Q: The target is a transcriptional regulator from Actinomycetes, with this sequence: MSDYENVCLIRGDQGRAIRSLLDRIADKWTLLVIATLDDQRLRFTELQRRIPGVSQRMLSRTLMHLGRDGLVTRTAYAEVPPRVEYELTQTAKTLLPHAIALADWAVNNIVDEEPPASG

The starting design is a 94-residue minibinder: SAEARRRGRLRLLYALLAFPEIEDTSDPEQWVALVAQAAGPEFEEAFREALRRVSPEPSPRQIKEAMLRFIESLPEQSPGARALIRLVRRELAQ

Where does it sit on the target?

A: Its first helix lies along a largely helical surface that includes the target's hydrophobic Leu31, Leu32, Ala35, Leu96, Ile100, Ala103 and Val107. Nearby are the target's Pro52, in a loop, and its charged Lys28, Asp38 and Arg49. All structures and binding effects here are computed, not measured. Each mutant is built on and compared with the reference, the best design so far.

Q: Would L17D+A18E be a stronger or a weaker candidate for binding the target?

A: Far weaker, the prediction says. Binder Leu17 originally rests against target Leu31 and Leu32, and binder Ala18 grazes Leu32. The mutant cannot be placed reliably, probably because two carboxylates are costly to bury against leucines, though their separate effects are unknown.

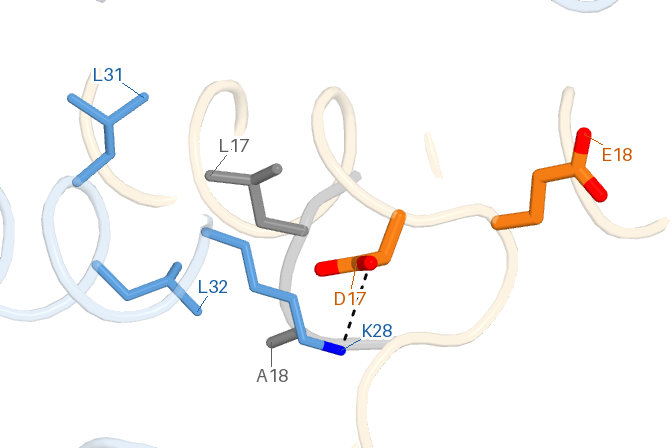
L17D+A18E is shown with old side chains in gray, new ones in orange, and target Lys28, Leu31 and Leu32 in blue. Throughout, dashed lines are the polar contacts of just the one model drawn; the discussion ignores those that don't recur across predictions.

Q: If R6I+L17Q were made, would binding suffer?

A: Yes, predicted binding suffers greatly, and no dependable pose emerges. Isoleucine cannot keep binder Arg6's salt bridges to target Asp38 and Asp39, while glutamine brings a polar amide to target Leu31 and Leu32. Either change could be responsible.

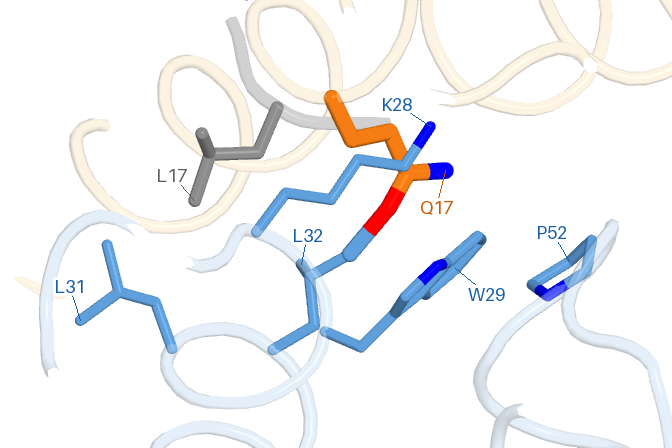
L17Q is shown with target Lys28, Trp29, Leu31, Leu32 and Pro52.

Q: Is binding impaired by R82V?

A: No, it is predicted to be preserved. Position 82, in the binder's fifth helix, makes no lasting target contact as arginine or valine, which may explain the indifference. The starting design remains the reference.

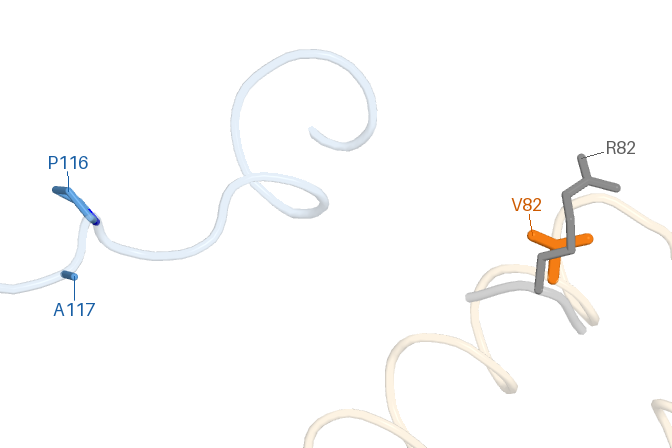
R82V is shown with target Pro116 and Ala117.

Q: Is it correct to say that L16V+R90H outperforms the reference?

A: No, modelled performance is on par. Binder Leu16 leans on target Val107, which the shorter valine only brushes. Binder Arg90 skims target Val111 and Glu113, and histidine loses even that. These contacts seem to matter little here, and neither substitution is kept.

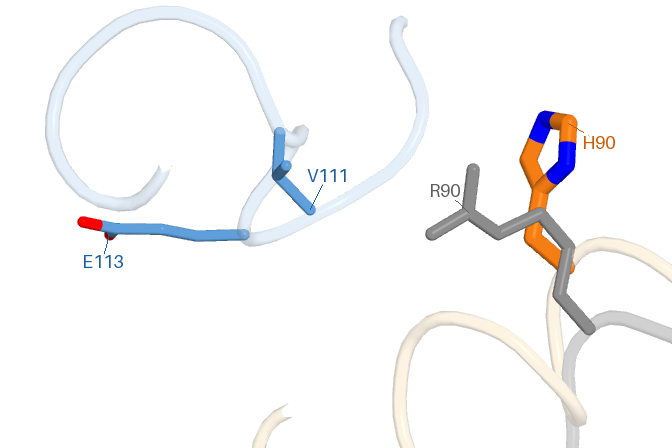
R90H is shown with target Val111 and Glu113.

Q: Would L87F make a stronger or a weaker candidate?

A: Stronger, by the prediction, so it becomes the reference. Neither leucine nor phenylalanine at this position in the binder's fifth helix touches the target consistently in this comparison, so the contacts leave the gain unexplained.

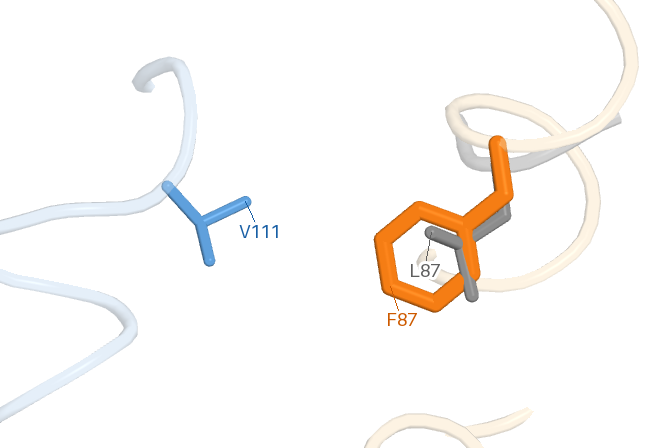
L87F is shown with target Val111.

Q: Would binding suffer with R9K+Y14F?

A: No, it is predicted to improve, and both substitutions are carried forward. Like the arginine, binder Lys9 lies against target Ile100 and forms a salt bridge with Asp104, but it also packs against that aspartate. Binder Phe14 keeps the ring's contacts with target Leu32 and Pro52, giving up tyrosine's hydrogen bonds to the target backbone at Arg50 and Ile51.

Elsewhere, binder Gln37 gains hydrogen bonds to target Thr36 and the Arg50 backbone, binder Leu16 gains contact with target Val107, and binder Ala18 loses target Pro52. Gln37 may take over the lost hydroxyl's polar role, but neither substitution can be credited alone.

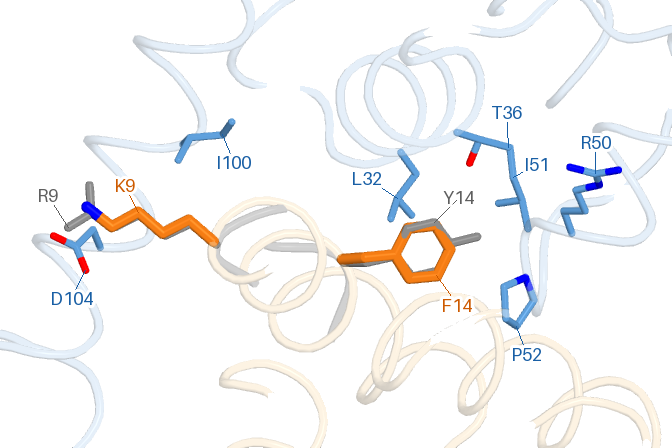
R9K+Y14F is shown with target Leu32, Thr36, Arg50, Ile51, Pro52, Ile100 and Asp104.

Q: Does S78E impair binding?

A: Yes, severely, according to the computation. Binder Ser78 sits in a loop with no persistent target contact, yet the glutamate mutant has no trustworthy placement. The contacts don't explain this; perhaps the loop needs serine to hold its shape.

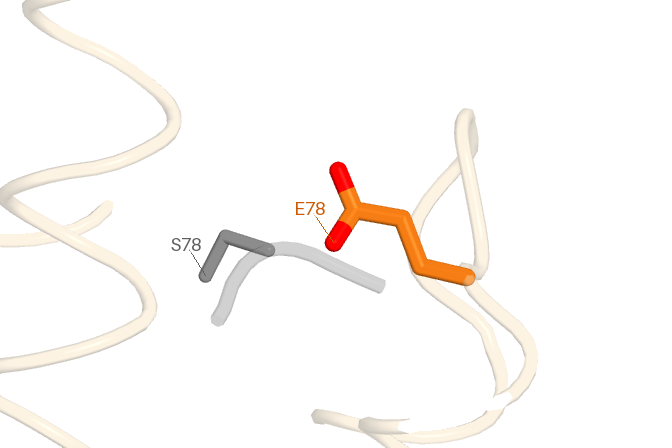
S78E is shown laid onto the earlier design's pose, with no target residue close enough to draw.

Q: Is it fair to say that L10R+L12I outperforms the reference?

A: No, it is predicted to underperform. Binder Leu10 nestles among target Ala35, Asp38, Leu96 and Ile100. Arginine there gains a salt bridge to Asp38 but loses Leu96, and binder Arg6 loses its own bridge to Asp38. At binder position 12, isoleucine only grazes target Val107, where leucine sits firmly. Binder Leu16 also loses Val107, although binder Ala18 regains target Pro52. The mutant seems to trade one salt bridge for another while shedding hydrophobic packing.

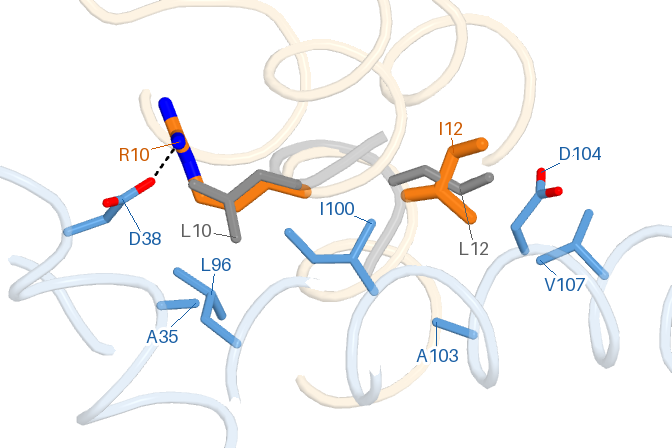
L10R+L12I is shown with target Ala35, Asp38, Leu96, Ile100 and Val107 among the residues drawn.

Q: Would L12I+L17F be a stronger or a weaker candidate?

A: Much weaker, as modelled. In the reference, binder Leu12 meets target Val107, and binder Leu17 meets target Leu31 and Leu32. The mutant has no reliable pose to inspect. Isoleucine branches near the backbone and suits helices less well, while phenylalanine needs more room, but this pair cannot tell us which matters.

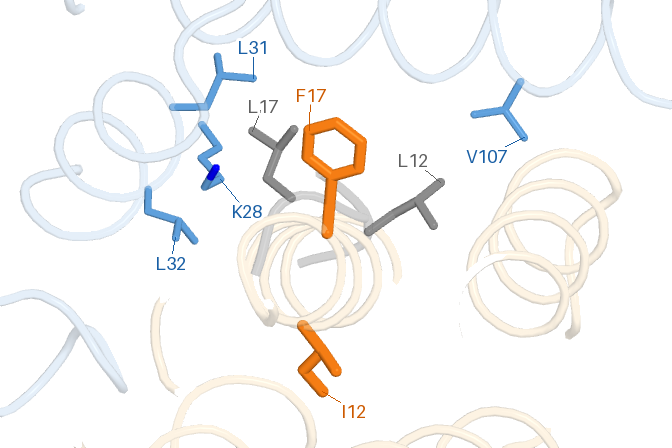
L12I+L17F is shown with target Lys28, Leu31, Leu32 and Val107.

Q: If K9M+L12G were made, would binding suffer?

A: Yes, it is expected to suffer. Binder Met9 still touches target Ile100 but loses lysine's packing and salt bridge with target Asp104. Binder Gly12 has no side chain to reach target Val107 and may also loosen the helix. Both losses plausibly contribute.

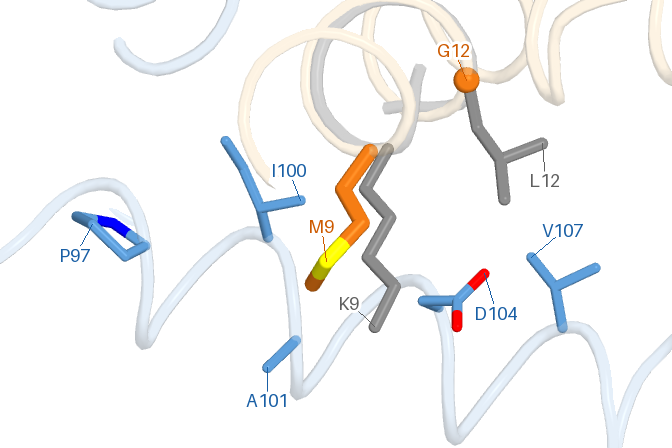
K9M+L12G is shown with target Pro97, Ile100, Ala101, Asp104 and Val107.

Q: Is binding impaired by L16V alone?

A: No, it is preserved in the prediction. The binder's contact with target Val107 again fades to a light touch, suggesting that position 16 tolerates a smaller hydrophobic side chain. The reference keeps leucine.

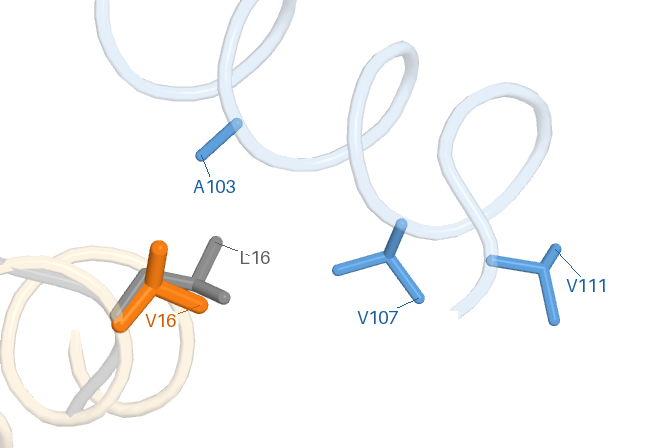
L16V is shown with target Ala103, Val107 and Val111.

Q: Does A18L outperform the reference?

A: No, it is predicted to underperform by a wide margin. Binder Ala18 tucks against target Leu32, and with leucine there the binder finds no convincing position. The likely reason is that the space fits little more than a methyl group, which is also consistent with the result for L17D+A18E.

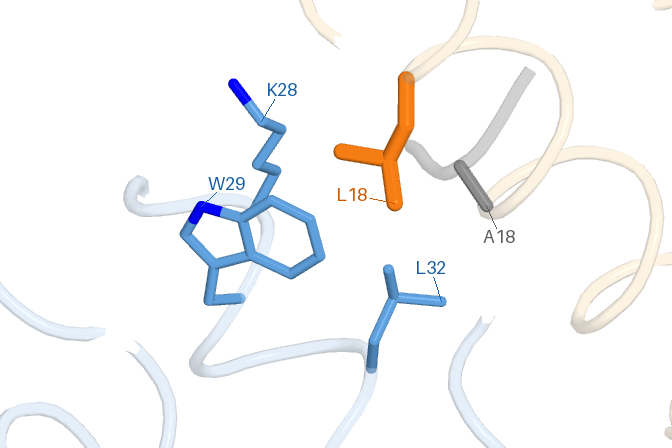
A18L is shown with target Lys28, Trp29 and Leu32.

Q: Would L17F+F43H be a stronger or a weaker candidate?

A: Neither; it is computed to be about equivalent and is not kept. Binder Phe17 touches target Lys28 and Leu32, where leucine touches Leu31 and Leu32. Position 43, in the binder's third helix, has no regular target contact either way. Binder Leu12 gains target Ala103 and Asp104, while binder Phe14 gains target Ala35 and loses Pro52. So a ring can fit at 17, which casts suspicion on L12I, or on the combination, in L12I+L17F.

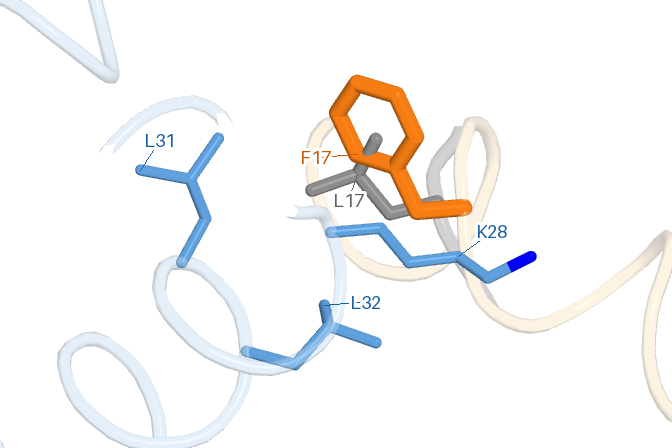
L17F is shown with target Lys28, Leu31 and Leu32.

Q: Would binding suffer with R11G+L17F?

A: No, predicted binding improves, and this mutant becomes the reference. Binder Phe17 now keeps both target Leu31 and Leu32 while adding Lys28, so the broader ring may cover this patch better. Binder Phe14 gains target Ala35, binder Ala18 gains target Pro52, and binder Leu12 exchanges target Val107 for Asp104.

Binder position 11 has no stable target contact as arginine or glycine, so any effect of it is presumably indirect. Since L17F fares differently with each partner, the gain belongs to the pair.

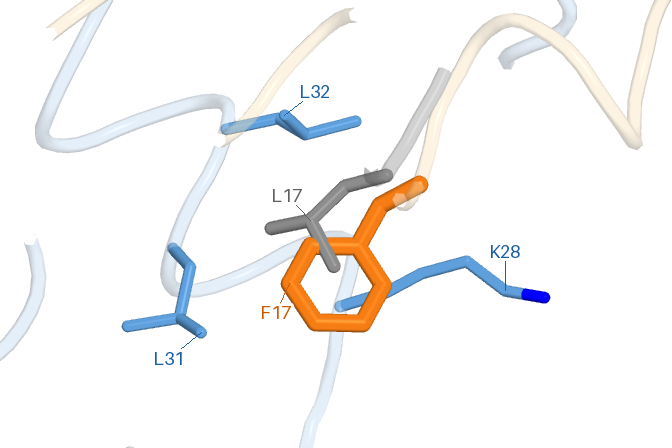
L17F is shown beside target Lys28, Leu31 and Leu32.

Q: Is binding impaired by L13A+R90Y?

A: Yes, the predicted loss is large. Binder Leu13 lightly touches target Leu31, Leu32, Ala35, Leu96, Ala99, Ile100 and Ala103; alanine reaches only Leu32 and Ala103, possibly leaving a central cavity. Tyrosine also loses the hydrogen bond that binder Arg90 now makes to the backbone of target Val111. Binder Leu12 regains target Val107, evidently without compensating. The earlier tolerance of L16V+R90H points toward L13A, but that involves a different replacement in a different reference.

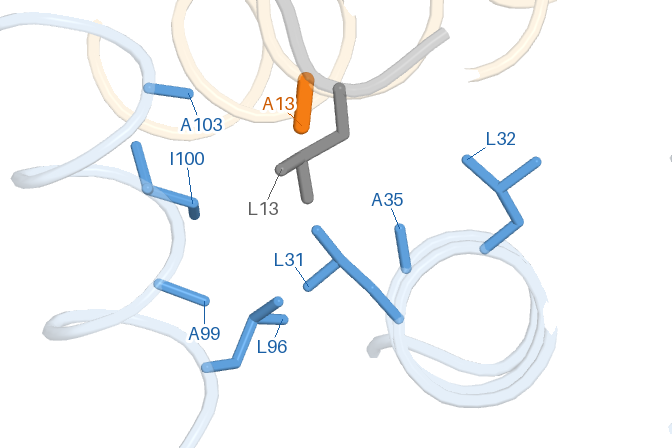
L13A is shown with target Leu31, Leu32, Ala35, Leu96, Ala99, Ile100 and Ala103.

Q: Is it correct to say that F87H outperforms the reference?

A: No, it underperforms in the prediction. In this reference, binder Phe87 rests on target Val111. Histidine loses that contact, although binder Arg7 gains a salt bridge to target Asp39. A smaller, more polar ring is probably a poorer partner for valine.

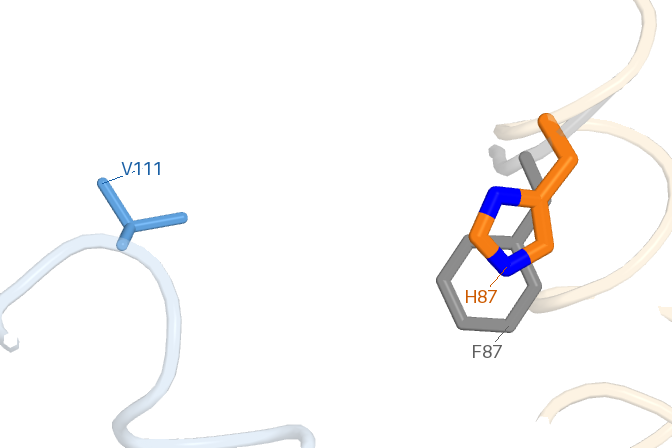
F87H is shown with target Val111.

Q: Which design is best overall?

A: The one carrying R9K+R11G+Y14F+L17F+L87F. It is predicted to bind far better than the start, with a confidently modelled interface. Its sequence is: SAEARRRGKLGLLFALFAFPEIEDTSDPEQWVALVAQAAGPEFEEAFREALRRVSPEPSPRQIKEAMLRFIESLPEQSPGARALIRFVRRELAQ

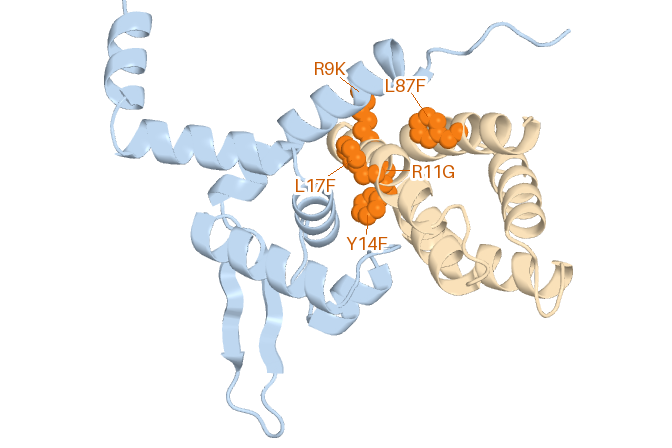
The whole final complex is shown with the target in pale blue, the binder in pale orange, and side chains that differ from the start as orange spheres.

Q: What does this target want from a binder?

A: The predictions favor a hydrophobic face on the binder's first helix: Leu10 against target Ala35, Leu96 and Ile100, Leu13 in the middle, and Phe14 and Phe17 around target Leu32, though the rings' benefits appear only alongside other substitutions. They also favor leucine at binder position 12, a small residue at 18, and phenylalanine at 87 near target Val111. Position 16 accepts leucine or valine.

Around that core, the favored design pairs binder Arg6, Lys9, Glu21 and Arg86 with target Asp38, Asp104, Lys28 and Asp112, respectively. Binder Gln30, Gln37 and Arg90 hydrogen-bond to the target backbone. None of these polar contacts is tested alone.

The predictions argue against bulk at binder position 18, histidine at 87 and glutamate at loop position 78. From paired substitutions, they also caution against charged or polar residues at 10 and 17, isoleucine or glycine at 12, shrinking Leu13, and removing the positive charges at 6 and 9.